# Nanobody mutations against an ArsR/SmtB family transcription factor

The surface this nanobody covers combines an acidic loop, a short strand and helical faces bearing arginines and small hydrophobic residues. It belongs to an ArsR/SmtB family transcription factor from Actinomycetes. All structures and outcomes here are computational predictions, not measurements.

Target: MRRKHEHPDLADVQLTDVTAALSDPIRVGLMRVLADGVERGWSALQVPVGKSTQSHHLAVLRAAGLIRTREEGTRCYVVTRSAEVERRFPALLRSVLAAAGRDDVGADVWIKETAPRAG

Starting nanobody: QVQLVESGGGLVQAGGSLRLSCAASGFTISRVLMYWYRQAPGKEREWVAAIYPRGSSKEYADSVKGRFTISRDNAKNTVYLQMNSLKPEDTAVYYCYVFINREYWGQGTQVTVSA

Here is the predicted structure of the unmutated complex.
């Protein structure tokens, strides 16, 4: 029922909520690109699925306490809760992202609005 | 090319203070989430503090909240950990950490707190 809460208190989040949220390569990819802690608009997040499916993935991550979202007019923004997750579940997210980086899990997710600077 | 170099560790009496520094190169610290971790002998590495790229959002482990302060100096590209009211259980090697497509760790700096 945590899907109704905008941002759950992580003390109320179960381990299995978090691991279930991280059991999908697109959601792992989203956490990888958000790992730098920068707040990004939803439109900057490029996923290999349609917008309704992207919205579903973000809702699953939010309900598991992994991200925070903010609405400003018609725009939506997202940022990682990685530090809070680390406080609640030490090493969990960090280990998943490190392994994902080694195995290239979620590599089809990327950030559009932050076009790489040369050099 | 990403590199993290910690400094400022040492021996201090219980109740004392130290400030650790993490000098970063290969990236701009104001643009990424930065962490401090620590590892006591025979223990797993544990998270201590984090600072978000937007400048003022900070998080702390319960064991250090109120005693430690994370901060950064963007001009020096350096993250700090101010440690006050130190206890013997704060004795550990302290590591700076960042995730930029993969994890990066510094070499660590030893903090020893004597009773």
């Amino acid at each position: 029922m945590r899907r109704k809460h905008e941002h759950p208190d992580l003390a109320d989040v179960q381990l299995t909520d978090v691991t279930a949220a991280l059991s999908d390569p697109i959601r792992v990819g989203l956490m990888r690109v958000l790992a730098d802690g920068v707040e990004r608009g939803w439109s900057a997040l490029q996923v290999p699925v349609g917008k309704s499916t992207q919205s579903h993935h973000l809702a699953v991550l939010r309900a598991a306490g992994l991200i925070r979202t903010r609405e400003e007019g018609t725009r939506c923004y997202v940022v990682t809760r990685s530090a809070e997750v680390e406080r609640r579940f030490p090493a969990l997210l960090r280990s998943v992202l490190a392994a994902a980086g080694r195995d290239d899990v979620g590599a089809d997710v990327w950030i559009k609005e932050t076009a790489p600077r040369a050099g | 090319q990403v590199q993290l170099v910690e400094s400022g560790g040492g021996l201090v009496q219980a109740g004392g203070s130290l400030r650790l520094s993490c000098a970063a190169s290969g990236f701009t610290i104001s643009r990424v989430l930065m962490y401090w971790y620590r590892q006591a002998p025979g223990k797993e590495r544990e998270w201590v503090a984090a600072i978000y790229p937007r400048g003022s959002s900070k998080e702390y482990a319960d064991s250090v909240k109120g005693r430690f302060t994370i901060s950064r100096d963007n001009a020096k590209n350096t993250v700090y950990l101010q440690m006050n009211s130190l206890k013997p259980e704060d004795t550990a090697v302290y590591y700076c950490y960042v995730f930029i497509n993969r994890e990066y760790w510094g070499q660590g700096t030893q903090v020893t707190v004597s009773a």

Numbering is sequential along each chain, without an antibody scheme. Residues are the nanobody's unless marked as the target's. Each design is built from the best design so far and compared with it.

## Y52Q, F99L and N101D

Y52 in CDR2 rests on target G37, T80 and A83 and hydrogen-bonds to the nearby backbone. In CDR3, F99 lies against target A35 and L97, while N101 grazes the target. How does this variant compare in predicted binding?

It falls far behind. L99 keeps its partners and D101 has none, but Q52 only brushes the target. Losing tyrosine's ring and hydrogen bonds is a likely cause.

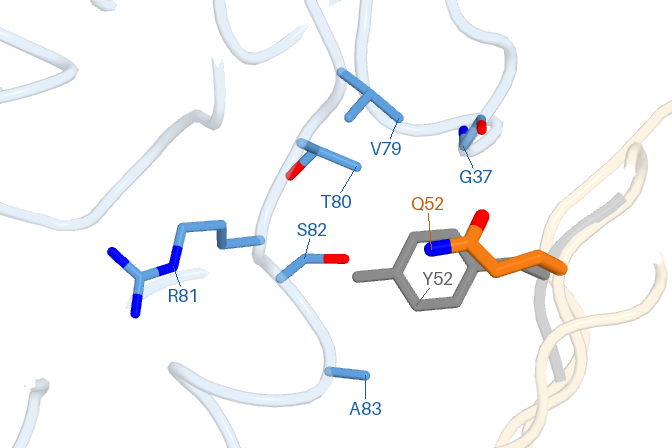
Y52Q near target G37, T80 and A83, with the old side chain gray, the new one orange and target residues blue. In every panel, a dashed line is a polar contact in that particular model; only those that persist from model to model count as bonds in the text.

## R31N, P53S and E103Q

R31 in CDR1 skims target D36 and V38, P53 sits against target G37 and V38, and E103 meets target A98. Are these mutations expected to increase affinity?

No, a decrease is expected. N31 stays peripheral, S53 and Q103 make only faint contact, and Y52 leaves target G37. Looser packing may contribute.

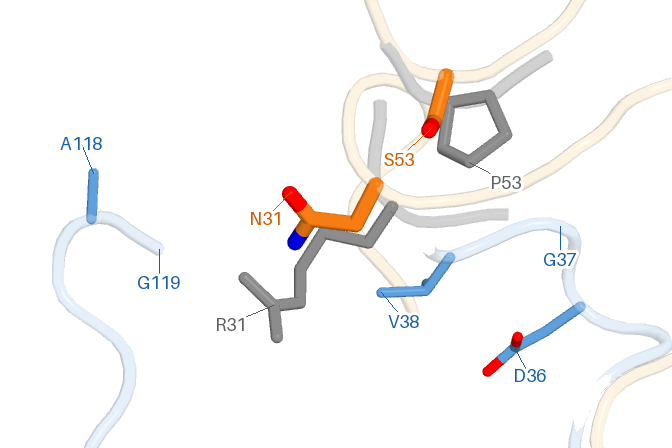
P53S and R31N near target D36, G37 and V38.

## L33I, P53I and E59W

L33 in CDR1 forms a backbone hydrogen bond with target D36 and, like P53, touches target G37. E59 in CDR2 makes a salt bridge with target R87. Is modelled binding enhanced?

No, it is greatly diminished, and no reliable complex emerges. Tryptophan cannot form that salt bridge, though any of the mutations could be responsible.

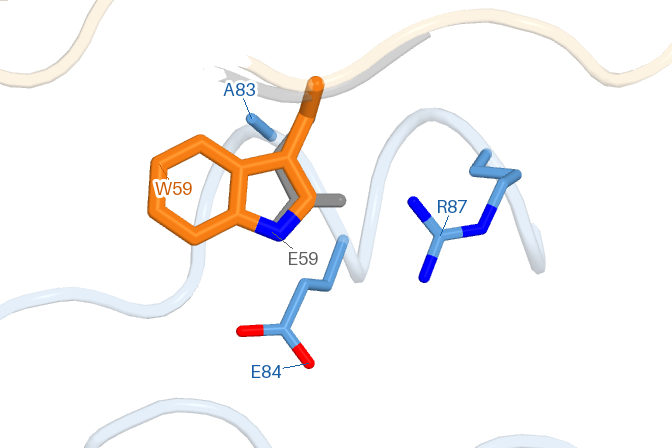
E59W overlaid on the earlier pose, near target A83, E84 and R87.

## L33P and P53A

Both original residues lie against the target's loop at G37. Does this design gain or lose predicted affinity?

It loses a great deal, and its placement is uncertain. Proline lacks an amide hydrogen and restricts the backbone, so it may disrupt the pairing with target D36.

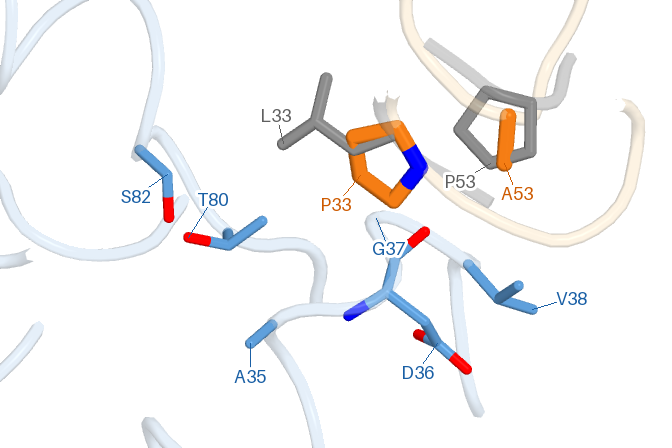
L33P and P53A overlaid on the earlier pose, near target D36, G37 and V38.

## V32Y and R54V

V32 in CDR1 leans on target D36, and R54 in CDR2 just reaches target E39. Is the predicted result a stronger binder, a weaker one or no change?

It is a stronger binder, and both mutations carry forward. Y32 still meets target D36, V54 has no stable partner, and E103 gains a salt bridge with target R94. That bridge or the broader tyrosine may explain the gain.

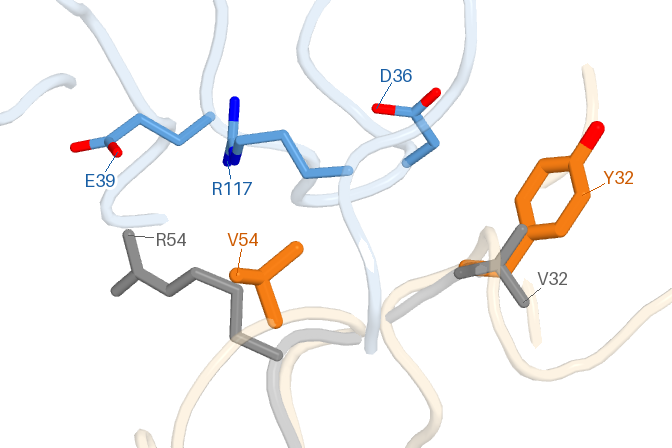
V32Y and R54V near target D36 and E39.

## L33Y, V54D and Y97K

L33 pairs with target D36, V54 makes no lasting contact, and Y97 in CDR3 lies against target R94. Would these mutations tighten or loosen the modelled grip?

They loosen it sharply, leaving no dependable pose. Lysine beside an arginine invites repulsion, and tyrosine may crowd the target's loop.

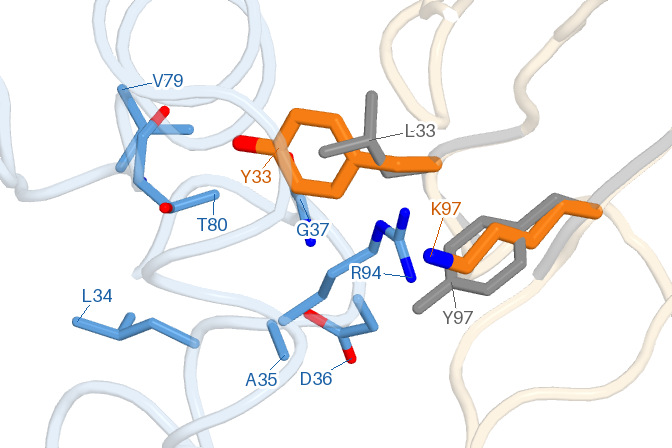
L33Y and Y97K overlaid on the earlier pose, near target D36, G37 and R94.

## R31F, A50L and E103W

R31 sits near the like-charged target R40, A50 in CDR2 grazes target A83, and E103 bridges to target R94. Where does this design stand in predicted binding?

It stands far behind, without a convincing complex. Added bulk or the removal of the salt bridge could be the cause.

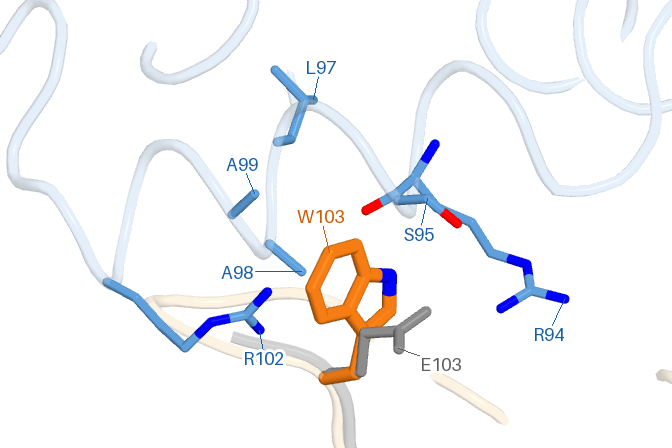
E103W overlaid on the earlier pose, near target R94 and A98.

## Y35F, Y52S and E59Y

Y35 lightly touches target S82 and A83, Y52 bonds to the backbone of target T80 and S82, and E59 pairs with target R87. Should affinity be expected to rise?

No, a large fall is expected, and the model finds no clear pose. Removing a hydroxyl, a ring and a charge together probably strips too much from this patch.

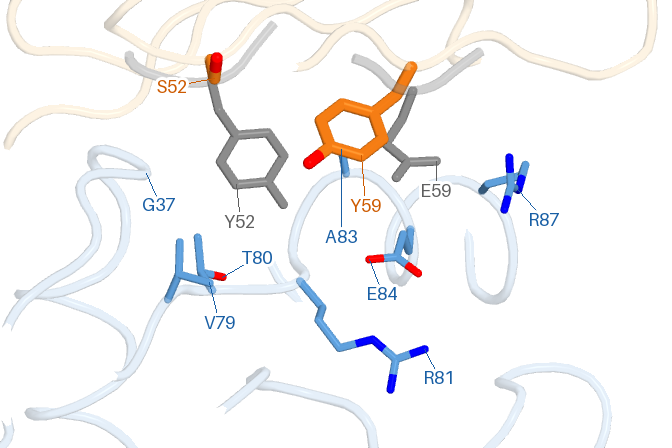
E59Y and Y52S near target T80, A83 and R87.

## Y32K and L33I

Y32 rests on target D36, and L33 bonds to that residue's backbone. Do these mutations enhance predicted binding?

No, they diminish it greatly. Yet K32 forms a salt bridge with target D36, I33 keeps the backbone bond, and D62 pairs with target R87. The contacts do not explain the loss.

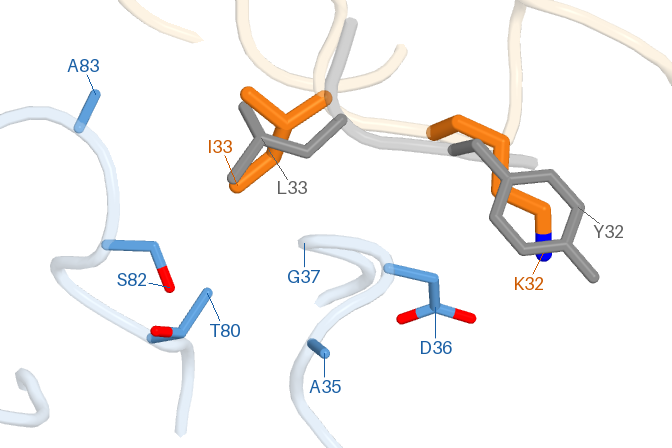
L33I and Y32K near target D36 and G37.

## Y35E, Y52F and F99L

Y35 borders target S82, Y52 covers target V79, T80 and A83, and F99 meets target A35, L97 and A98. Is affinity predicted to be gained or lost?

Much is lost, and no trustworthy pose remains. Phenylalanine lacks tyrosine's hydrogen-bonding hydroxyl, and E35 might be repelled by target E86.

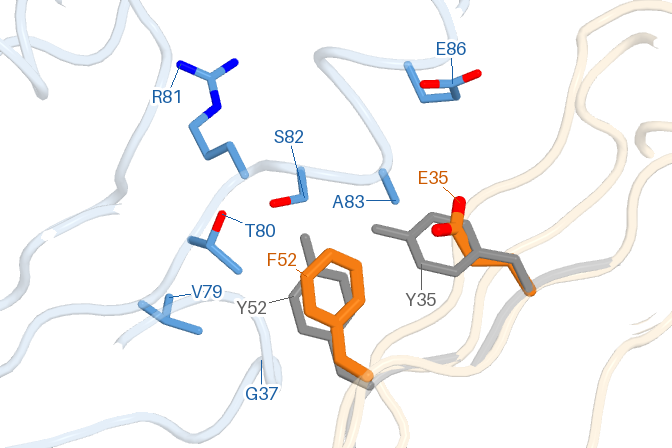
Y52F and Y35E overlaid on the earlier pose, near target T80, S82 and E86.

## R31G, L33G and V54L

R31 neighbors target R40, L33 lies on target G37, and V54 has no regular partner. Does the model call this binder stronger, weaker or unchanged?

It is much weaker, with no settled placement. Two glycines may make CDR1 too flexible to hold its backbone bond.

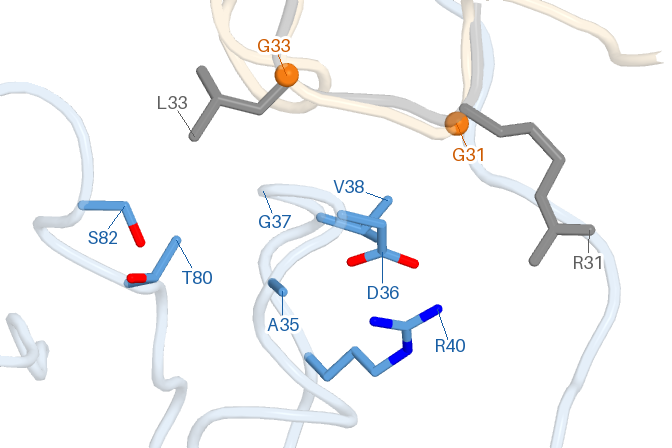
L33G and R31G overlaid on the earlier pose, near target D36, G37 and R40.

## Y52D and N101D

Y52 spans target G37, V79, T80 and A83, while N101 hardly reaches target G101. Is the grip expected to tighten or loosen?

It loosens greatly. D52 makes no sustained contact, D101 only skims target A118, and P53 leaves target V38. A new hydrogen bond from Y35 to target S82 apparently cannot replace the tyrosine's contacts.

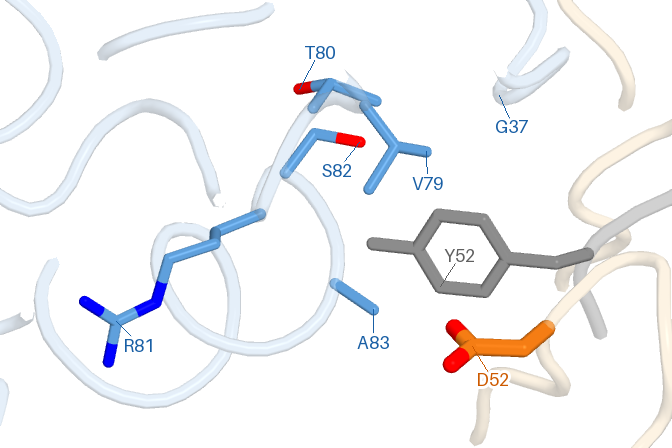
Y52D near target V79, T80 and A83.

## L33I, E59D and E103L

L33 pairs with target D36, while E59 and E103 form salt bridges with target R87 and R94, respectively. How does predicted binding compare with the best design so far?

It is far behind, with no credible complex. Leucine removes one bridge, and the shorter aspartate may strain the other, although L33I could also contribute.

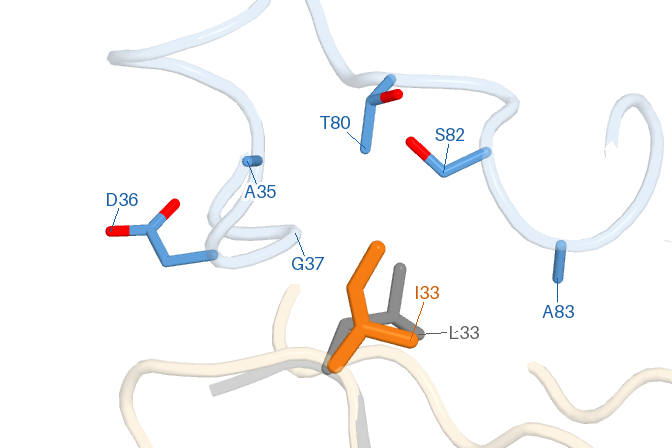
L33I overlaid on the earlier pose, near target D36 and G37.

## R31K, P53A and F99W

R31 is close to target R40, P53 touches target G37 and V38, and F99 covers target A35, L97 and A98. Is an increase in affinity expected?

Yes, and all three mutations carry forward. W99 lies against target A35, D36 and L97 and hydrogen-bonds to the backbone of target R32. K31 brushes the target's loop and A53 loses contact, while Y32 gains target V38 and Y52 shifts toward target R81 and E84. Tryptophan's larger ring and NH group plausibly help, though no design tests it alone.

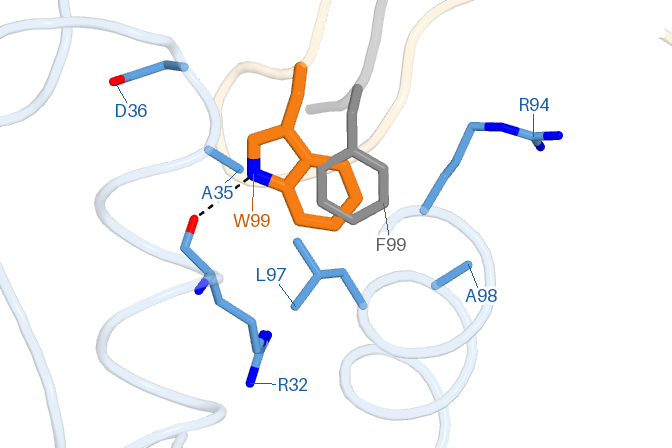
F99W near target R32, A35, D36 and L97.

## F27L, Y32F and Y52F

F27 in CDR1 grazes target R117, Y32 covers target D36 and V38, and Y52 hydrogen-bonds to target A83 and E84. Is binding enhanced in the model?

No, it is heavily diminished, and the pose is unresolved. Both tyrosine sites keep their rings, so the missing hydroxyls may matter, but F27L cannot be excluded.

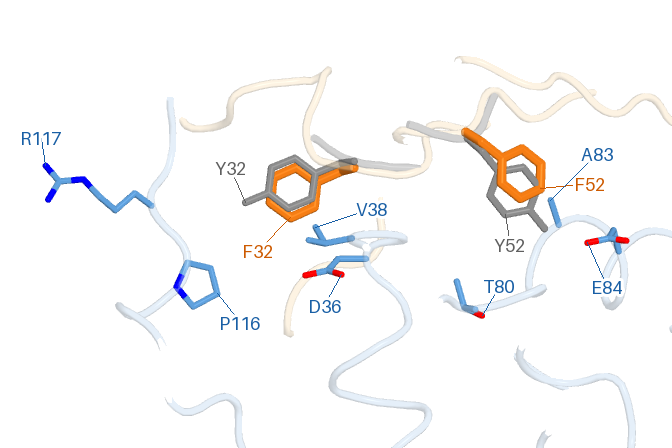
Y52F and Y32F overlaid on the earlier pose, near target D36, V38, A83 and E84.

## Y52I and N101G

Y52 rests on target R81 and A83 and bonds to target E84, while N101 just meets target P116. Does predicted affinity rise or fall?

It falls. I52 retains only packing against target A83, G101 has no stable contact, and E59 slips off target E84. Hydrophobic contact alone seems insufficient at position 52.

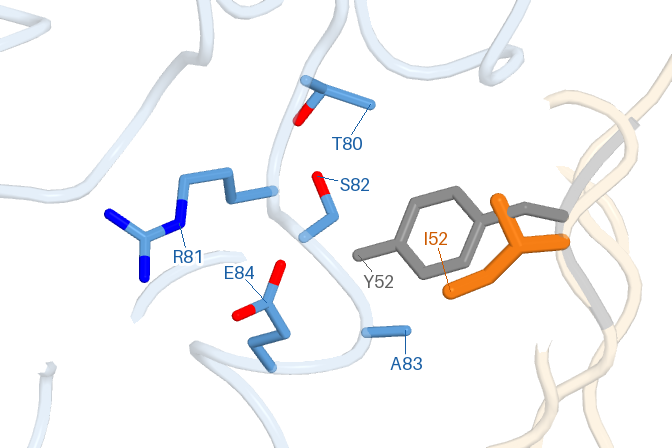
Y52I near target R81, A83 and E84.

## Y52H and V54I

Y52 bonds to the backbone of target A83 and E84, and V54 skims target G37, E39 and V79. Is the expected binding stronger, weaker or the same?

It is weaker. H52 only grazes the target, and I54 makes no consistent contact. Histidine is aromatic and polar, but is probably too short to reproduce tyrosine's bonds.

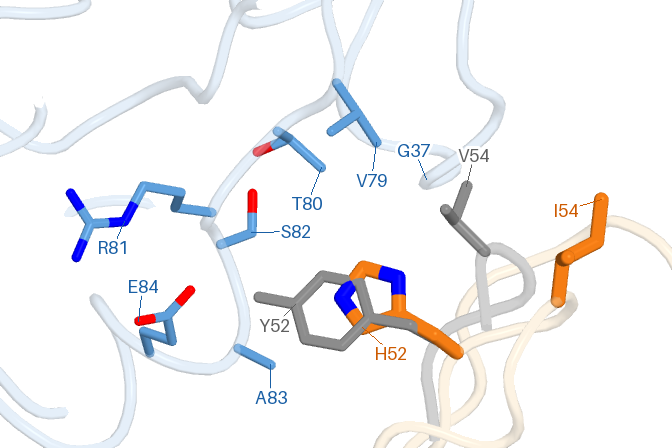
Y52H and V54I near target G37, T80 and A83.

## What this target wants from a binder

The best design overall carries R31K, V32Y, P53A, R54V and F99W. It has a confidently modelled interface and is predicted to bind far better than the starting nanobody.

Final nanobody: QVQLVESGGGLVQAGGSLRLSCAASGFTISKYLMYWYRQAPGKEREWVAAIYAVGSSKEYADSVKGRFTISRDNAKNTVYLQMNSLKPEDTAVYYCYVWINREYWGQGTQVTVSA

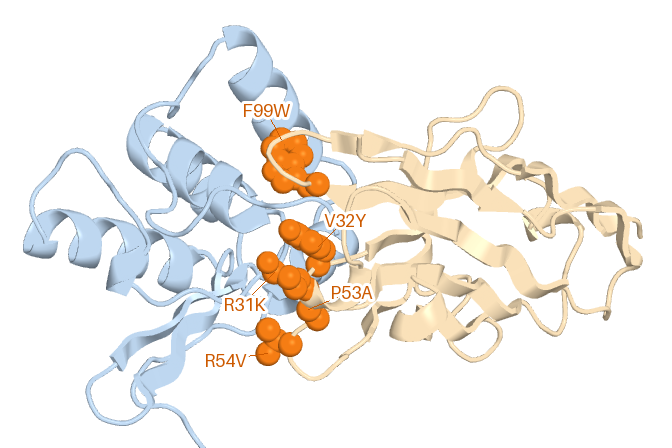
The final complex, with the target pale blue, the nanobody pale orange and side chains that differ from the start as orange spheres.

The predictions favor aromatic side chains that also offer polar groups: tyrosine at 52 against target R81, A83 and E84, tyrosine at 32 over target D36 and V38, and tryptophan at 99 beside target A35 and L97. They also favor leucine at 33, whose backbone pairs with target D36. Positions 31, 53 and 54 make little contact in the final model and accept lysine, alanine and valine.

Aromatic and acidic residues meet the target's helical arginines. Y37, Y97 and W105 surround target R94, W47 lies on target E86 and R87, and D62 forms a salt bridge with target R87. Of these, only Y97 was mutated, so their value is inferred mainly from contacts.

The predictions argue against replacing Y52 or L33, even conservatively, and against altering E59 or E103: every design that does so ranks lower. Because mutations always come in groups, these are recurring patterns and not isolated effects. An added salt bridge does not by itself ensure better predicted binding.